# Fitting a helical minibinder to an integron gene cassette protein

A lone arginine sits among acidic side chains on one face of a bacterial integron gene cassette protein, with a methionine and a tryptophan offering nonpolar surface nearby. That patch was the target for a 74-residue helical minibinder.

Target sequence, possibly one domain of the protein: MSAIEYKNNGFQLSLDPLEFEERTSSIAFSISISLKTKPDHSLLTQSIEYKYPHVWVETDELNRFEKELMENPKARLRNMSGCVLFSVYEIEGVTHFEINPEGEHGSSKENRINAKVLLGAGVKQALSLSFSGYPKWW

Starting binder: HMTRKELLFRIADIIDEIAEERGGVDLKLAREIFAAIKQSVLDEVKENGGFSEEQLREVIERKFEAALEEFRNQ

Predicted starting complex, target first:
Amino acid sequence: MSAIEYKNNGFQLSLDPLEFEERTSSIAFSISISLKTKPDHSLLTQSIEYKYPHVWVETDELNRFEKELMENPKARLRNMSGCVLFSVYEIEGVTHFEINPEGEHGSSKENRINAKVLLGAGVKQALSLSFSGYPKWW
Amino acid sequence: HMTRKELLFRIADIIDEIAEERGGVDLKLAREIFAAIKQSVLDEVKENGGFSEEQLREVIERKFEAALEEFRNQ
């Protein structure tokens, strides 16, 4: 089984399937998100790497996320517990990618890690093609 | 109080039990029934503020039979 993958301009998103649970029609993914910025005139390079090493996502949720990417201003991918893993939305044509936007419910409130990154124009649509072009083997 | 994940597995368990008791529902059809009714069951649990095990089973049995009837009328 291949990964759902998007890579452009230092941004990479990978959803790598690890397991399939047939009873609930759910996939365990290893999700990797990275961004490396190389601004033309900056002396500083910034990077973020964020991983969900093993998270369950229902296949219905994956389908809904794909549809939201195509049709809605904001798309959210949730794990099986209902927690938002990341969201993708456009403001004035610029794609925003937000990691763990609501924080994991039930995790340590003092150690919550969130991130929001700007990906530029047209990335939300390009992401939708990565998800829609993925062969659904389930 | 069950988490959403625990509920989904319990719904799948109950559907499998009903299918076994009833007969005439193979594994593929049981999975289709799960997919068809899971969101409706979750919604009713949330609207009611939770269910006892007996209440949960009664709701699932009703929706199971409705879904099965719908599949067989195709």

Every structure and binding outcome here was computed, and none was measured. A script chose the substitutions, and each mutant was made from and compared with the baseline, meaning the best design so far.

## 1. F9R

The binder's F9, in helix 1, rested against target residues E21, T24 and M80. With arginine in its place, the complex was predicted to be far less stable. No reliable pose emerged, plausibly because a flexible, charged side chain was a poor replacement for a flat, nonpolar ring.

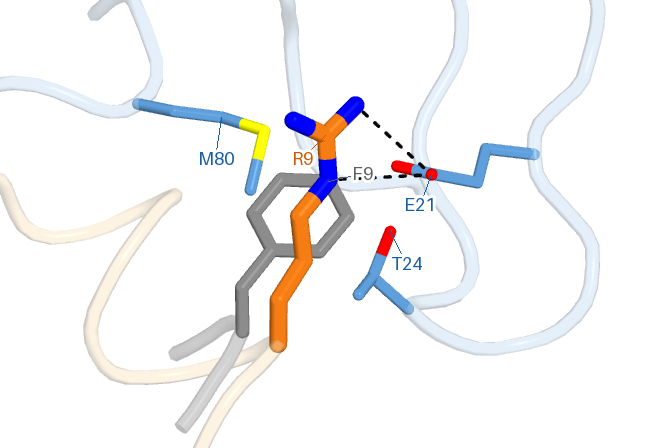
F9R beside target E21, T24 and M80, with the old side chain in gray, the new one in orange and target residues in blue. The close-ups each come from a single predicted structure, whose polar contacts are dashed; the text follows the consensus of the predictions, so the two can differ.

## 2. L8M and F9K

This mutant changed two neighbors in helix 1: L8, which touched target M80, and F9, which touched E21, T24 and M80. For predicted binding, the pair was highly detrimental, and the binder could not be placed with confidence. Losing the ring again may have been enough, although the effect of L8M could not be separated.

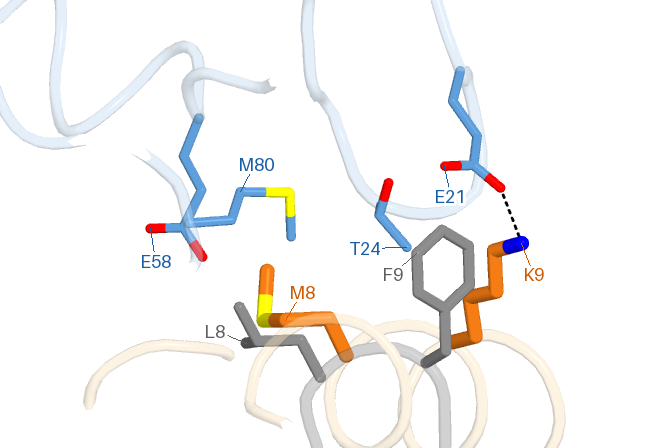
L8M and F9K with target E21, T24, E58 and M80.

## 3. R31E

In helix 2, the binder's R31 lay against target R23, putting like charges close together. Per the model, switching it to glutamate severely impaired recognition. There was no trustworthy pose to inspect, but target E22 was also nearby, so the substitution may have introduced a new repulsion.

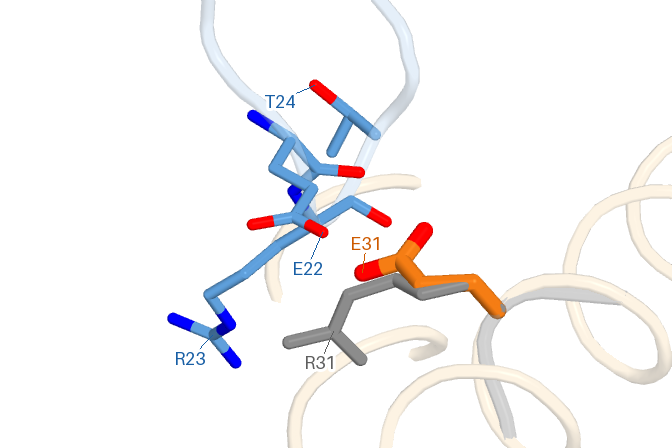
R31E, overlaid on the earlier design's pose, with target E22, R23 and T24.

## 4. R31K and F34Y

Both substitutions fell in helix 2, where R31 met target R23 and F34 leaned on target T24. Predicted affinity improved greatly, and this mutant became the baseline.

K31 only grazed E22 and R23, Y34 stayed against T24, and the binder's F9 now reached target W56. Lysine may have eased the crowding near R23 while keeping a positive charge near E22, but this mutant alone could not divide the credit.

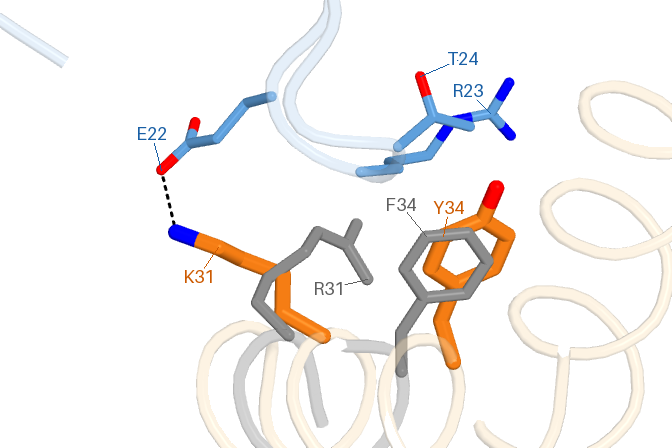
R31K and F34Y with target E22, R23 and T24.

## 5. Y34F

Reverting Y34, which lay on target T24, removed its hydroxyl while leaving K31 in place. The modelled complex became less stable, so tyrosine stayed. Phenylalanine still touched T24: the hydroxyl appeared to help, though the contacts did not show how.

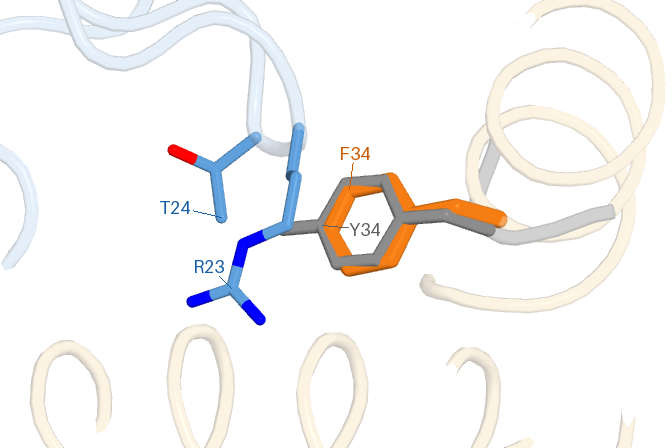
Y34F with target R23 and T24.

## 6. K5Q

In the baseline, K5 of helix 1 contacted target W56 and M80. Glutamine here was beneficial for predicted binding, and K5Q was carried forward with R31K and F34Y.

Q5 kept both contacts and added target S81. A neutral, polar amide may have suited this partly nonpolar spot better than a charged amine, which is costly to shield from water.

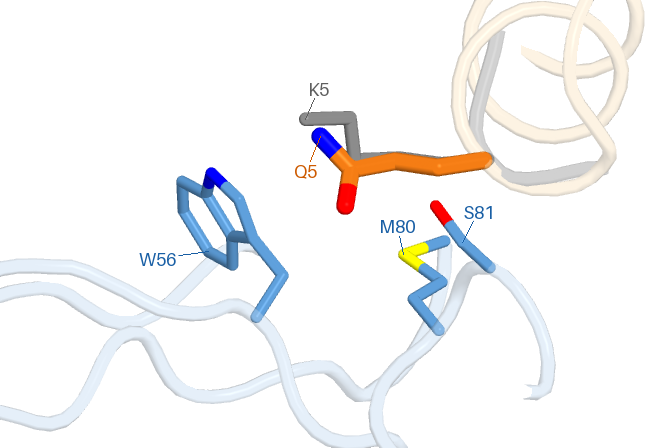
K5Q with target W56, M80 and S81.

## 7. F9R

Arginine replaced F9 again, now in a baseline where the ring touched target W56 as well as E21, T24 and M80. The model indicated much poorer recognition.

R9 formed a salt bridge with E21 and still met M80, but it lost T24 and W56 and brought its charge close to target R23. The binder's D16 also lost its bridge to R23, and Q5 left W56. The new polar contacts, including binder K38 with target D60, apparently could not repay that disruption.

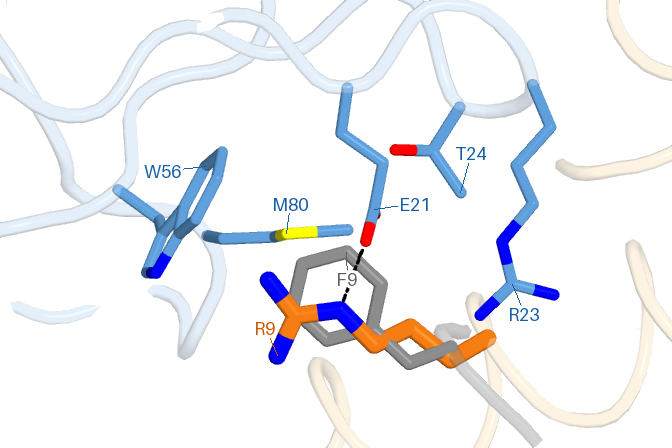
F9R with target E21, R23, T24, W56 and M80.

## 8. R4D

Near the start of helix 1, R4 formed a salt bridge with target E58, hydrogen-bonded to the backbone of M80 and rested on S81. With aspartate there, predicted affinity fell far below the baseline. D4 retained only the S81 contact, presumably because it was short, lacked a side-chain hydrogen-bond donor and carried the same charge as E58.

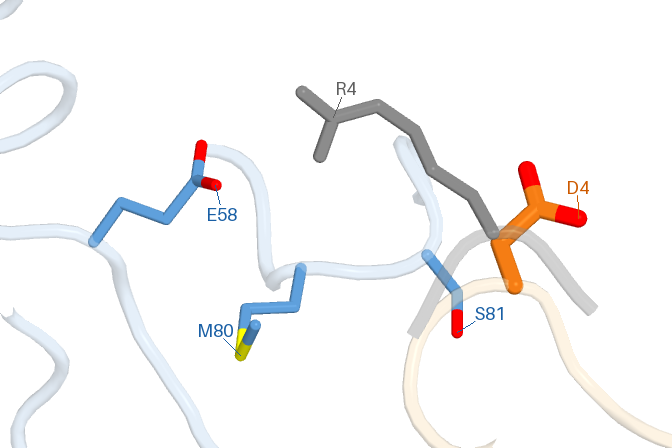
R4D with target E58, M80 and S81.

## 9. F9L

Leucine kept position 9 hydrophobic while removing the ring that spanned target E21, T24, W56 and M80. The resulting complex was computed to be far less stable, with no dependable pose. This suggested that greasiness alone was insufficient, and that the ring's size or flat shape mattered.

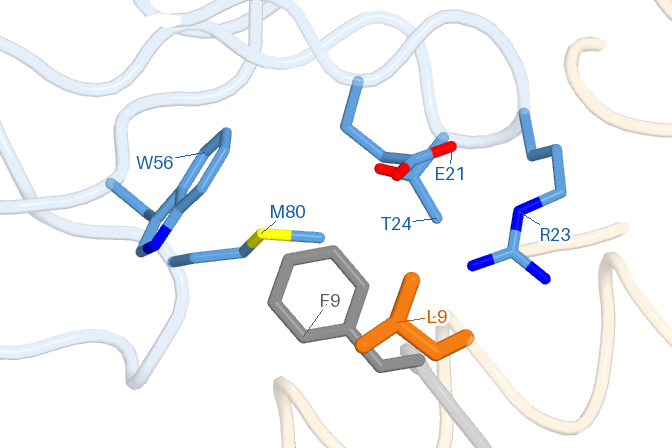
F9L with target E21, R23, T24, W56 and M80.

## 10. R4L

Here a nonpolar side chain replaced the arginine that engaged target E58, M80 and S81. The substitution was strongly detrimental to modelled binding. L4 touched S81 but made neither the salt bridge nor the hydrogen bond to M80. Since leucine is neutral, repulsion was probably not the whole explanation for R4D.

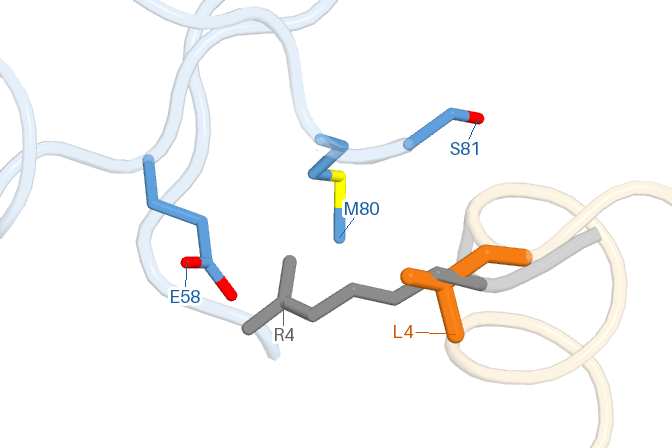
R4L with target E58, M80 and S81.

## 11. R4Q and D13H

This mutant altered two charged residues of helix 1: R4, paired with target E58, and D13, paired with target R23. Per the model, recognition suffered badly.

Q4 preserved the hydrogen bond to the M80 backbone and the S81 contact, while H13 merely brushed R23. Both original salt bridges were gone, which likely explained the loss, although neither substitution could be blamed alone.

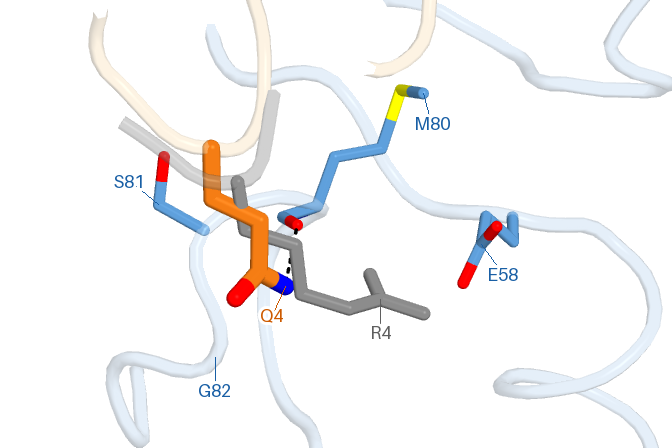
R4Q with target E58, M80, S81 and G82.

## 12. D13S

Serine put a small, neutral side chain where D13 had bridged to target R23. Predicted affinity diminished relative to the baseline. S13 hardly reached R23. The binder's D16 settled against that arginine and K31 paired with target E22, but these gains seemingly did not replace the missing bridge.

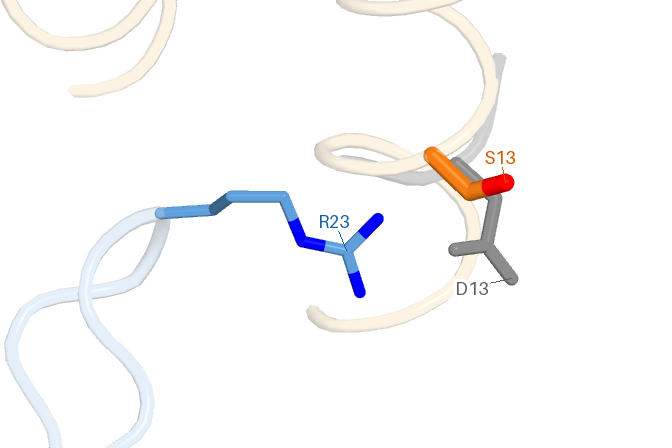
D13S with target R23.

## 13. D13R

The same partner of target R23 next had its charge reversed. With this substitution, the complex was expected to be less stable. R13 found no lasting contact, and the binder's A12 lost touch with R23, while D16 and K31 gained the same contacts as with serine. Both results pointed to a preference for an acid at position 13.

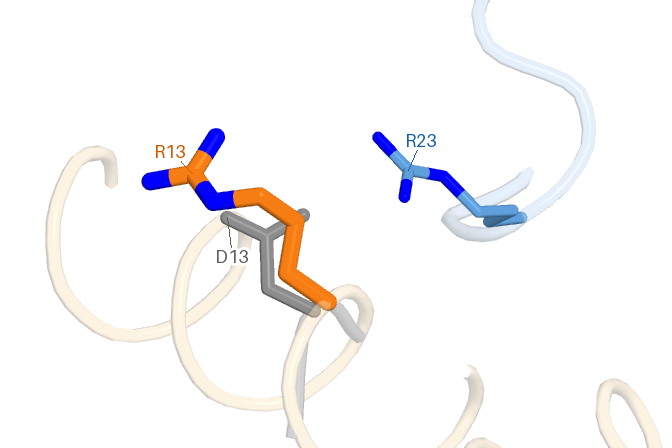
D13R with target R23.

## 14. F51L

F51 sat in a binder loop and had no persistent contact with the target. For predicted binding, leucine was about neutral, and the baseline was kept. L51 also stayed clear of the target, probably explaining why a swap so costly at position 9 mattered little here.

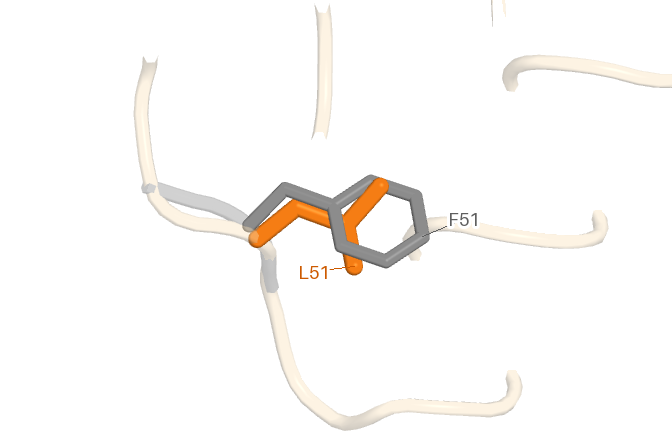
F51L, with no target residue near enough to draw.

## 15. R4M and K31R

Methionine replaced R4, the partner of target E58, M80 and S81, while K31, resting on target E22, reverted to arginine. The model pointed to greatly impaired recognition.

M4 kept only S81, and R31 lay against target R23 again. The lost polar contacts at position 4 were a likely cause, given R4D and R4L, but K31R could have contributed.

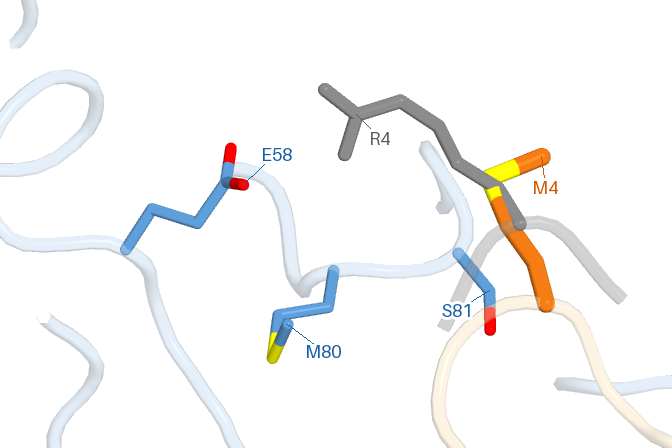
R4M with target E58, M80 and S81.

## 16. R22V and E69P

Neither the binder's R22, in helix 1, nor its E69, in helix 3, made steady contact with the target. With both replaced, predicted affinity was roughly retained, and the pair was not adopted.

V22 and P69 remained off the interface. Elsewhere, binder L27 met target E22 and K31 engaged E22 and R23, without evident benefit. Proline usually disrupts helices, but may have been tolerated this near the chain's end.

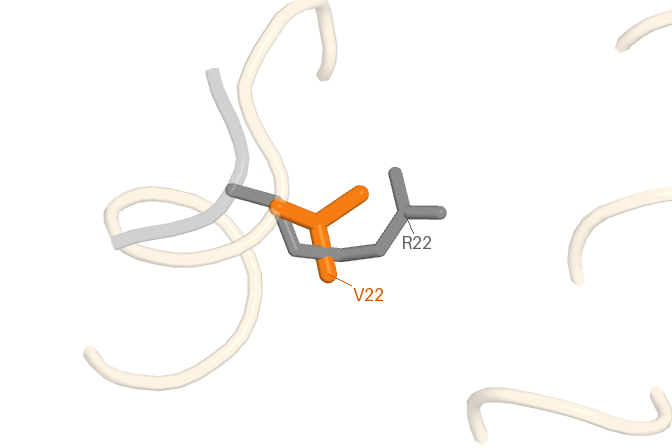
R22V, with no target residue within drawing range.

## 17. F9T

Small, polar threonine took the place of the ring lying across target E21, T24, W56 and M80. The modelled complex was far less stable. T9 only skimmed target R23 and T24, and was probably too short to cover the patch. Added salt bridges, from binder K31 to E22 and K38 to D60, did not rescue it.

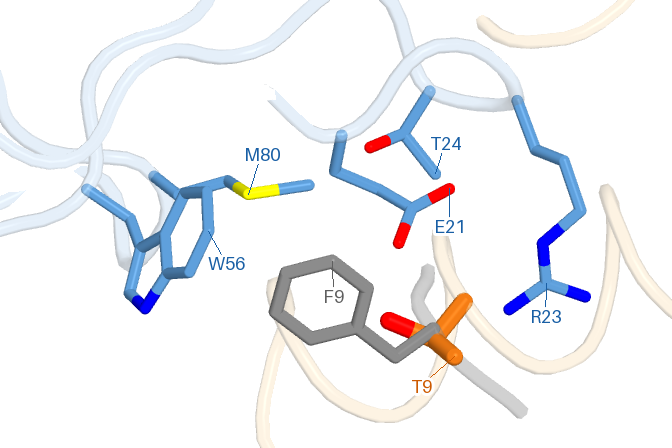
F9T with target E21, R23, T24, W56 and M80.

## 18. Q5F

This mutant placed an aromatic ring where Q5 touched target W56, M80 and S81. For computed binding, it was highly detrimental. F5 kept W56 and M80 but lost S81, and the binder's F9 no longer reached W56. The new ring may have competed with F9 for room beside the tryptophan.

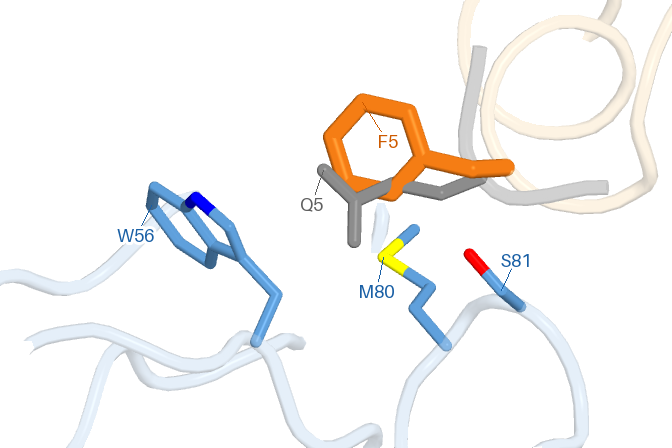
Q5F with target W56, M80 and S81.

## What this target wants from a binder

The best design carried K5Q, R31K and F34Y. It was predicted to bind far better than the starting binder, with a confidently modelled interface.

Final binder: HMTRQELLFRIADIIDEIAEERGGVDLKLAKEIYAAIKQSVLDEVKENGGFSEEQLREVIERKFEAALEEFRNQ

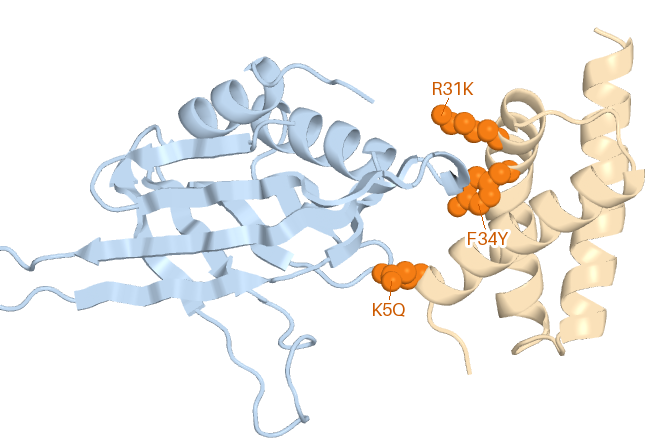
The whole final complex, with the target in pale blue, the binder in pale orange and side chains that differ from the start as orange spheres.

The predictions favored an interface carried mainly by helix 1. Phenylalanine at position 9 covered target E21, T24, W56 and M80, while arginine at position 4 linked E58 and the M80 backbone. Glutamine was preferred at position 5, against W56, M80 and S81, and aspartate at position 13, facing R23. On helix 2, the favored combination was lysine at 31 near target E22 and tyrosine at 34 on T24.

The binder's L8 on M80, A12 and D16 at R23, and K38 paired with E58 completed the interface, though none was tested alone. Substitutions away from the target, at binder positions 22, 51 and 69, made little predicted difference.

The predictions argued against smaller or charged side chains at position 9, losing the arginine at 4, a bulky ring at 5, removing the acid at 13 and introducing one at 31.